Nanobody swaps against bacterial chaperone protein DnaK

The target is the bacterial chaperone protein DnaK, possibly a single domain of it, with the sequence: MTMIGIDLGTTNSLCAYWDNDKPVIIPNVLGKHLTPSVVSVDDTGEILVGQIAQERLITHPGLTAAAFKRYMGTEKLYTMGSHVFTPEELSSFVLRALKADAEAYLGHPVTEAVISVPAYFNDTQRKATKRQLSWPDSKWSV

The starting nanobody, numbered sequentially along the chain, is: QVQLVESGGGLVQAGGSLRLSCAASGSIKGIIAMGWYRQAPGKQRELVAAITSSGFIYYADSVKGRFTLSRDNAKNTVYLQMNSLKPEDTAVYYCNVEGLYSYWGQGTQVTVSS

The two are predicted to dock like this:
């Protein structure tokens, strides 16, 4: 069972695992080390994350959100088509996409992760991150 | 509440075929990926195949060329067509849906006899 590390950035996110005490960056499904921290809702209501979502900032601005990490722990809401999302829910989609990329790369489920947050996060923002990342079958550290 | 309903498992001779299906029901606020994992007795659960919302499809090396994953978006259903089955494919197969949460089915047994 492999523990992964996730850097959830305001603009880009990345994922790594430990190989003999050395971090190894896990590429996303496009072979890139960085995944844009962008979420978009497609025409069928499915969630797009990363590069594909970033391309939709121009073409579908009302369905696409970015830079939502800095609003975690606030009352801000994102209306995207028929959906309304919190910053925590949008961040959760990014985390889930990185987890899926890691599982595809590693070939097995990932149940534990350490998620780095900026040092300037206040206690409310840290608690909000932990609350949204609590999943029944996974362990997450903030 | 989300429920995953798996079907299509069973007993089959080596070289045969099975088609697994998994229908996701309930209130899903968004889907990022759907796919299949498997677990043989005494082994770690492994990823078999997954499809992302962007259409990217992953297959484990051990099943490439033999298994085909497809999705019916209108029904939130994912299918795993398993051809040229081998005794090594014997396992409990679990449906997985990734959205705001990670959802898992209860598993369906696939047994391939030689």

All structures and effects described here come from computation, and none has been measured by experiment.

The first candidate, Y101D, replaces a CDR3 tyrosine that rests against the target's Trp135. By prediction, the swap may render the binder far less potent than the starting sequence. No reliable complex is found, probably because a small, charged aspartate is a poor substitute for an aromatic ring beside tryptophan.

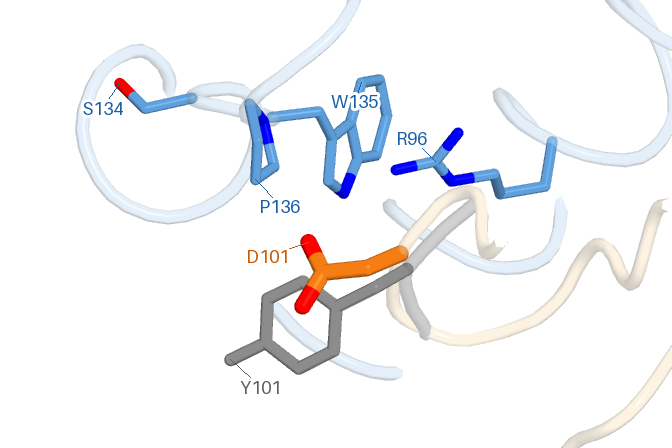
Y101D overlaid on the parent pose near target Arg96 and Trp135, with the old side chain gray, the new one orange and target residues blue. Only one of the repeated predictions is pictured each time, with dashes for its possible hydrogen bonds; only those that persist from model to model count as bonds in the text.

A33V enlarges a CDR1 alanine that has no consistent contact with the target. Applied to this binder, it is predicted to be highly beneficial for binding. Val33 just reaches the target's Ala100, and the backbone of binder Gly99 gains a hydrogen bond to target Arg96, while binder Lys29 stops packing against target Glu89. The direct contact is small for such a gain, so valine may also help seat the neighboring loops. A33V joins the parent sequence.

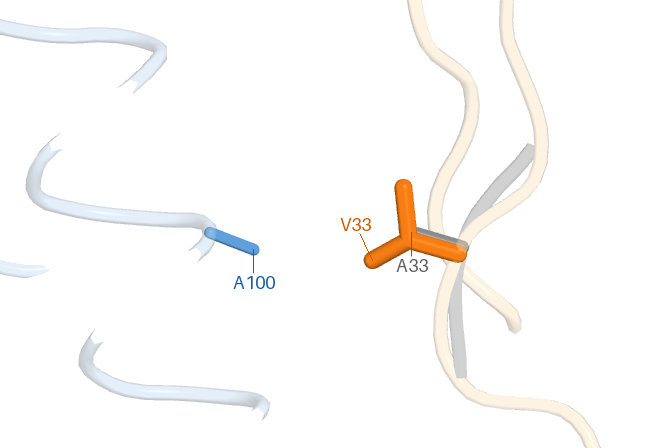
A33V beside target Ala100.

Y58N changes a CDR2 tyrosine that lies against the target's Ala104. Predicted affinity after the swap is improved. Asn58 keeps that contact, and binder Ile32 and Val33 now pack against target Arg96 and Ala100 respectively, although the Gly99 hydrogen bond is lost. A smaller side chain may let the binder settle closer to this helix. Y58N is carried forward.

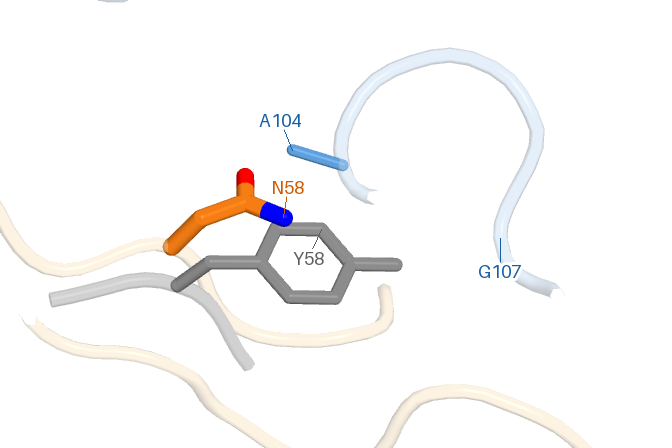
Y58N with target Ala104 and Gly107.

S53R replaces a CDR2 serine that hydrogen-bonds to the backbone of target Ile47. The variant is expected to bind far less avidly than the parent sequence. It has no dependable pose. Arginine could in principle pair with nearby target Glu46, but it probably cannot reproduce the short hydroxyl's bond in the space available.

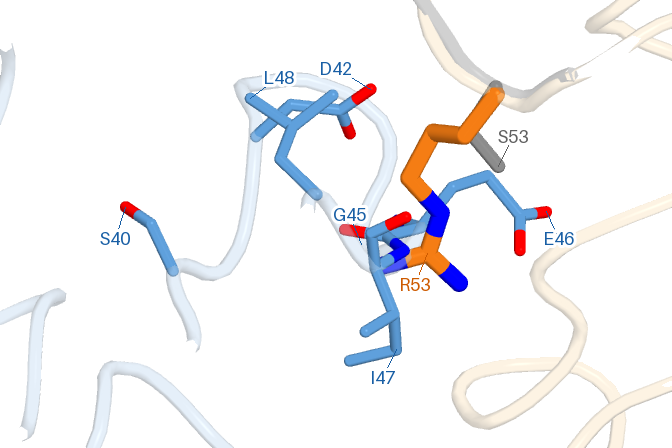
S53R overlaid on the parent pose near target Glu46, Ile47 and Leu48.

The next candidate combines F56E and S102A. In CDR2, Phe56 covers target Val29 and Leu30; in CDR3, Ser102 touches and hydrogen-bonds to target Asp137. Together the swaps are predicted to render the binder much less potent than the parent sequence. The model cannot place it with confidence. A charge against a hydrophobic patch and a lost hydrogen bond are both plausible causes, and this candidate cannot separate them.

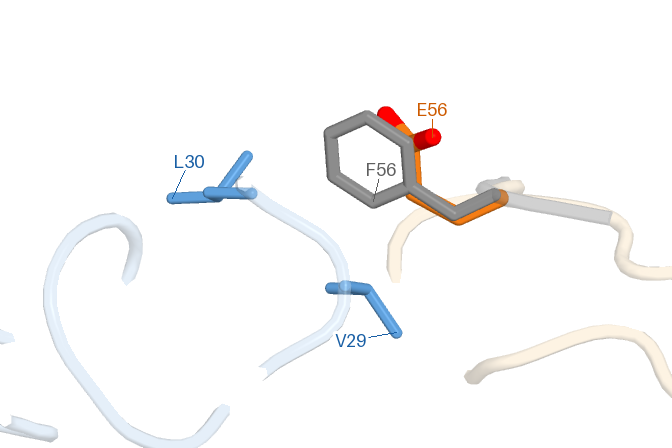
F56E overlaid on the parent pose beside target Val29 and Leu30.

L100N alters the CDR3 leucine that sits against target Glu89 and Phe93. In this binder, the swap is predicted to be strongly detrimental. No convincing complex emerges. Asparagine is close to leucine in size but polar, which suggests that the surface around Phe93 needs a hydrophobic partner.

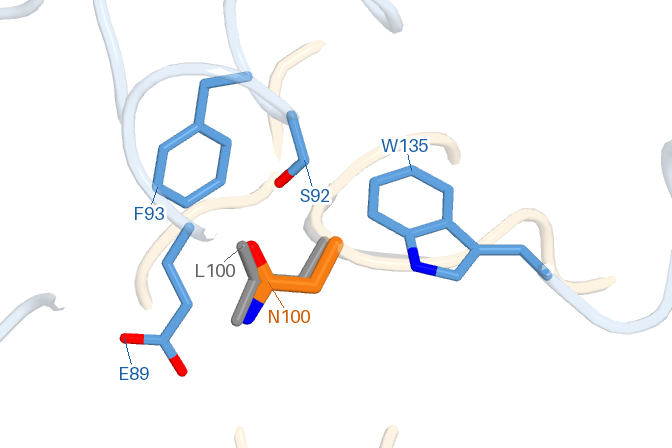
L100N overlaid on the parent pose among target Glu89, Ser92, Phe93 and Trp135.

G99Y puts a ring on a CDR3 glycine that only grazes target Phe93 and Arg96. Expected affinity after the swap is sharply reduced, and the binding pose becomes uncertain. There may be no room for a side chain here, or the loop may need a backbone shape that glycine adopts most easily.

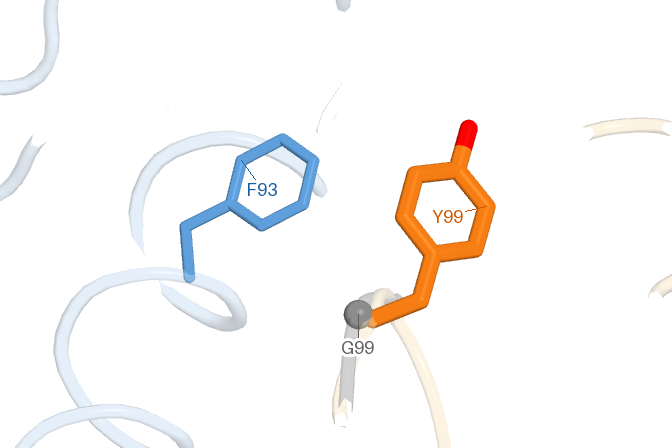
G99Y overlaid on the parent pose beside target Phe93.

S54D adds a charge at a CDR2 serine in light contact with target Leu48 and Ile52. This variant is predicted to bind much less avidly than the parent sequence. Asp54 finds no steady partner, and other contacts go: binder Ile32 leaves target Arg96, binder Leu47 leaves target Ala104, and binder Glu98 loses its salt bridge to Arg96. A carboxylate beside hydrophobic residues may push the whole binder out of position.

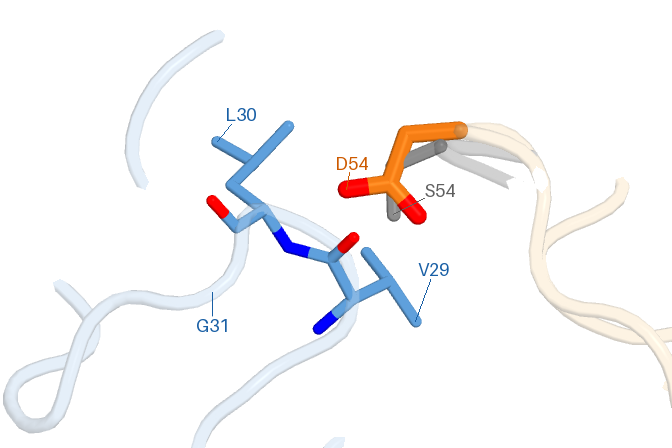
S54D near target Val29, Leu30 and Gly31, with the earlier binder overlaid on the new pose.

F56G and E98I come together. Phe56 lies on target Val29 and Leu30, while Glu98 in CDR3 forms salt bridges with target Arg96 and Lys99, close to the like-charged Glu103. As modelled, the pair may leave the binder far less potent than the parent sequence. No trustworthy pose is found. Losing either the hydrophobic cover or the charge pairing could account for this.

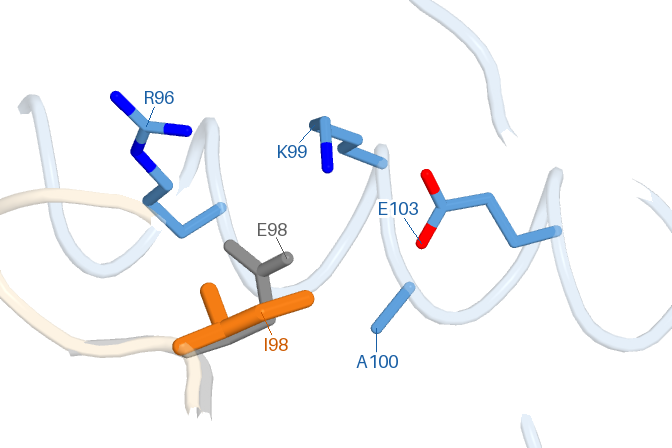
E98I overlaid on the parent pose near target Arg96, Lys99 and Glu103.

S53D returns to the serine that bonds to the backbone of target Ile47. Applied here, the swap is predicted to be very detrimental to binding, and again there is no reliable complex. Aspartate cannot donate a hydrogen bond as serine does, and it brings a negative charge near target Glu46. Since both charges fare poorly, the site probably favors a small, neutral hydroxyl.

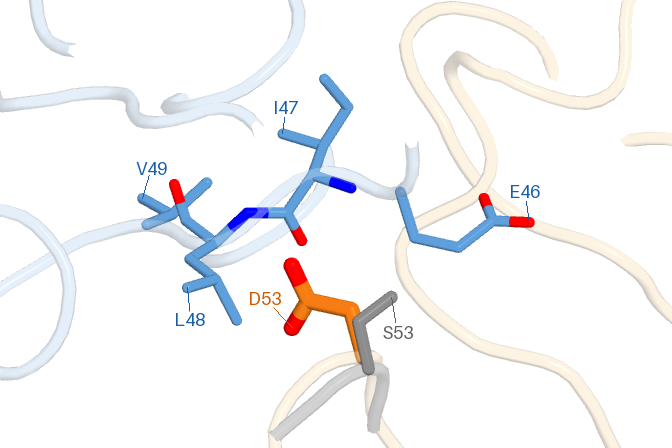
S53D overlaid on the parent pose near target Glu46, Ile47 and Leu48.

Another candidate pairs K29F with G99S. Lys29 in CDR1 hydrogen-bonds to the backbone of target Val84, lies against Phe85 and forms a salt bridge with Glu89; binder Gly99 brushes target Phe93 and Arg96. Computed affinity after these swaps is greatly reduced. Phe29 packs against target Gly45, His83 and Phe85 but makes neither polar bond, Ser99 only skims Arg96, and binder Ile32 loses its contact with that arginine. Either the missing lysine or crowding at position 99 could be responsible.

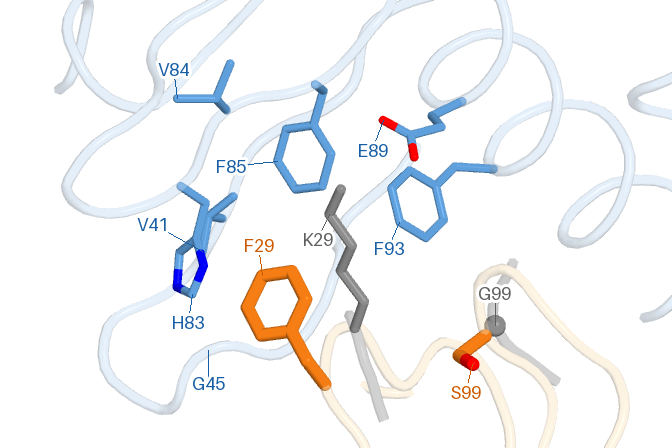
K29F and G99S with target Gly45, His83, Phe85, Glu89 and Phe93.

G30F is tried with S102V. Gly30 in CDR1 makes only glancing contact with target Gly45, Glu46, Ile47 and Phe93, and binder Ser102 hydrogen-bonds to target Asp137. The variant is predicted to bind more avidly than the parent sequence. Phe30 nestles among target Ile47, His83, Phe85 and Phe93 and forms a backbone hydrogen bond with Gly45. Val102 trades Asp137 for packing against target Arg96, which also gains contact with binder Glu98 and a bond to the Gly99 backbone. Binder Lys29 gives up its contacts with target Val84, Phe85 and Glu89. Filling an aromatic pocket is an attractive explanation, but neither swap is tested alone. Both enter the parent sequence.

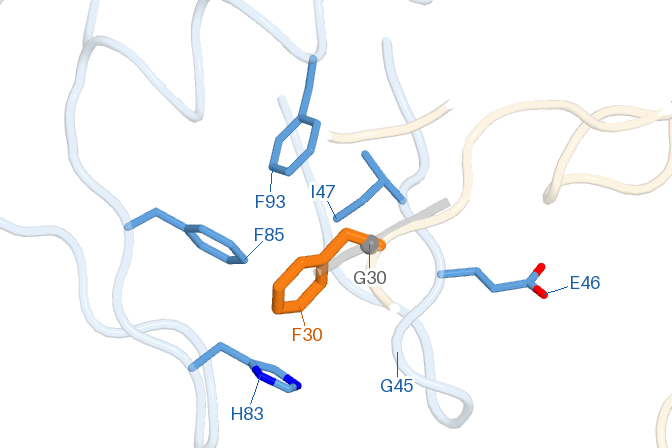
G30F among target Gly45, Ile47, His83, Phe85 and Phe93.

S53T and V102P change the serine that touches target Glu46 and bonds to the Ile47 backbone, and the valine resting on target Arg96. They are expected to render the binder less potent than the parent sequence. Thr53 preserves both of serine's interactions, whereas Pro102 only brushes target Arg96, Ser134 and Pro136. Binder Glu98 stops packing against Arg96, and binder Phe56 picks up target Ile52. The contacts point toward proline loosening CDR3, although threonine's extra bulk cannot be ruled out.

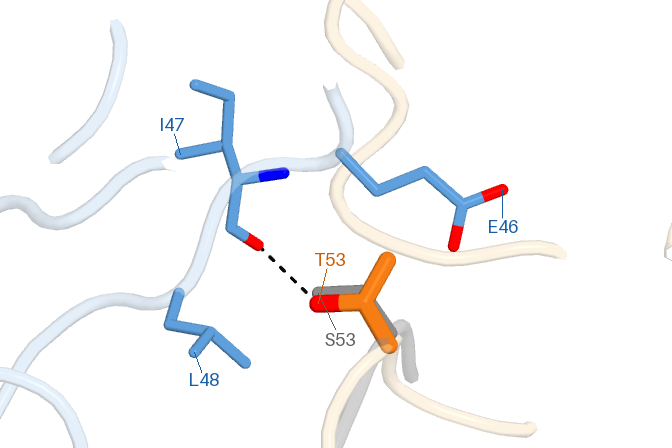
S53T beside target Glu46, Ile47 and Leu48.

I57T changes a CDR2 isoleucine with no stable target contact. The swap is predicted to be about neutral for binding. Thr57 makes no steady contact either, so the position probably contributes little to the interface. The parent sequence keeps Ile57.

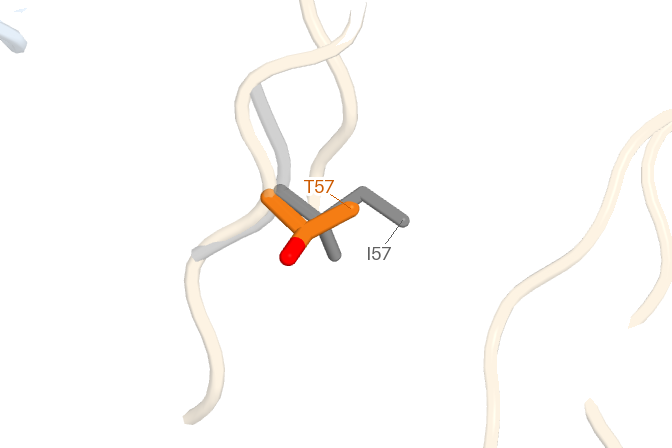
I57T, with no target residue close enough to be drawn.

F56I replaces the ring that now rests on target Val29. Predicted affinity after the swap is essentially unchanged. Ile56 maintains that contact, binder Tyr37 reaches target His108, and binder Ser53 switches from packing against target Glu46 to hydrogen-bonding with it. Read alongside the paired glutamate and glycine swaps, this suggests that hydrophobic bulk suffices here without a ring. Phe56 stays.

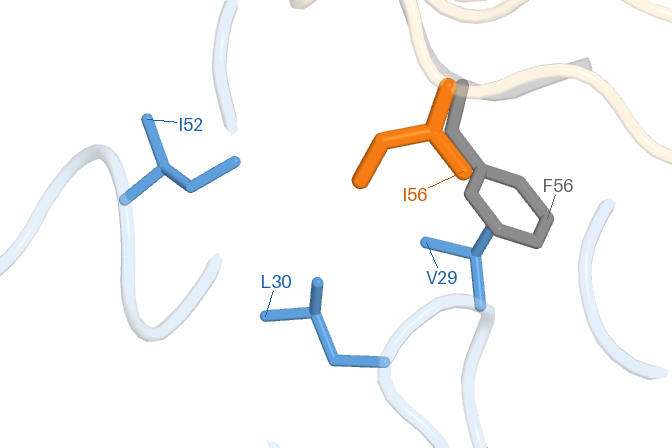
F56I near target Val29, Leu30 and Ile52.

K29E reverses the charge of a lysine that now only grazes target Gly45. The variant is expected to bind far less avidly than the parent sequence, and it has no confident placement. So light a contact does not explain the loss. Repulsion from acidic target residues such as Glu46 and Glu89 might, and a useful positive charge would also fit the earlier K29F pair.

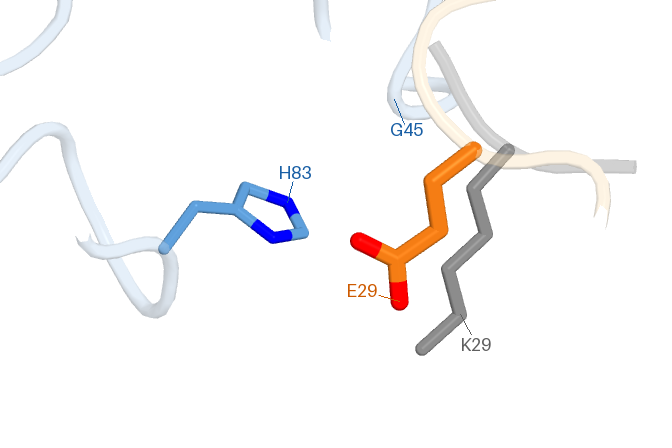
K29E overlaid on the parent pose near target Gly45 and His83.

F30I alters the residue that packs among target Ile47, His83, Phe85 and Phe93 and bonds through its backbone to Gly45. As modelled, it may render the binder much less potent than the parent sequence. No reliable pose remains. Because glycine is tolerated here in earlier designs, lost filling is probably not the whole reason: isoleucine's branching near the backbone may fit badly where a flat ring slips in.

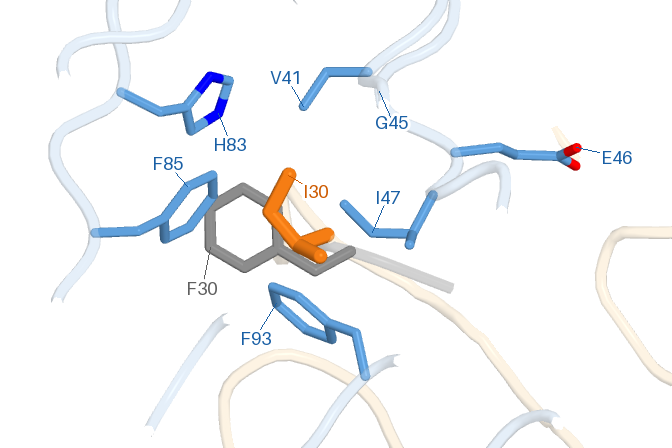
F30I overlaid on the parent pose among target Ile47, His83, Phe85 and Phe93.

G99N replaces the glycine whose backbone hydrogen-bonds to target Arg96. In this binder, it is predicted to be severely detrimental, with no well-defined complex. Together with tyrosine and the paired serine swap, this suggests that the loop has little tolerance for a side chain at this position.

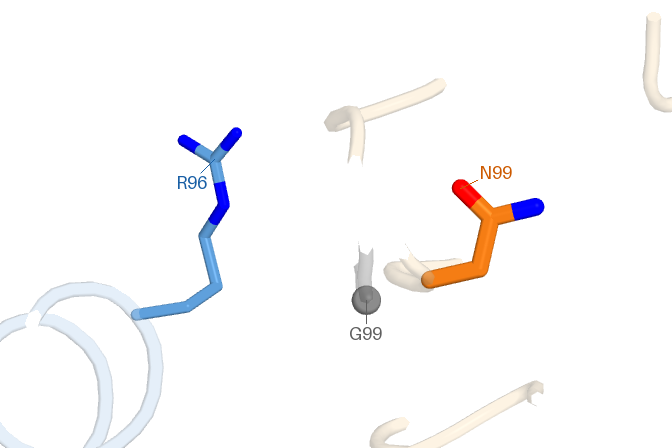
G99N overlaid on the parent pose beside target Arg96.

The best design overall carries G30F, A33V, Y58N and S102V. It has a confidently modelled interface and is predicted to bind far better than the starting nanobody. Its sequence is: QVQLVESGGGLVQAGGSLRLSCAASGSIKFIIVMGWYRQAPGKQRELVAAITSSGFINYADSVKGRFTLSRDNAKNTVYLQMNSLKPEDTAVYYCNVEGLYVYWGQGTQVTVSS

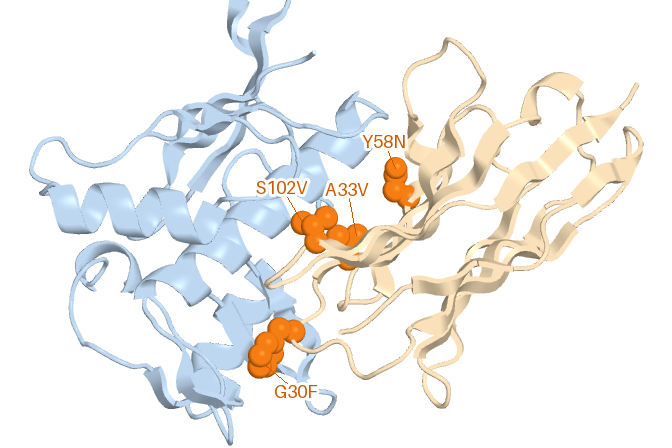
The whole final complex, with the target pale blue, the binder pale orange and side chains that differ from the start as orange spheres.

The predictions favor a binder that covers the hydrophobic surface around target Ile47, Phe85 and Phe93, using an aromatic ring at binder position 30, isoleucine at 32 and leucine at 100. Backbone hydrogen bonds from binder Phe30 and Ile31 to target Gly45 and Ile47 secure the adjoining strand, helped by a small hydroxyl at binder 53 and a salt bridge from binder Arg71 to target Glu46. Along the target helix, compact residues are favored: Val33 against Ala100 and Asn58 against Ala104. Target Arg96 gathers contacts from binder Ile32, Glu98, Gly99, Leu100 and Val102, and Glu98 also pairs with target Lys99. Binder position 56 appears to need only a sizeable hydrophobic group against target Val29. Framework residues Tyr37, Gln44, Arg45 and Leu47 extend the interface over the target's Glu103 to Pro109 region, though none is varied here.

The predictions also favor keeping binder Gly99, Lys29 and Tyr101, although the last two show little contact in the final model. They argue against acidic residues at binder positions 29, 53, 54 and 101, arginine at 53, isoleucine at 30, a polar residue at 100 and, less certainly, proline at 102.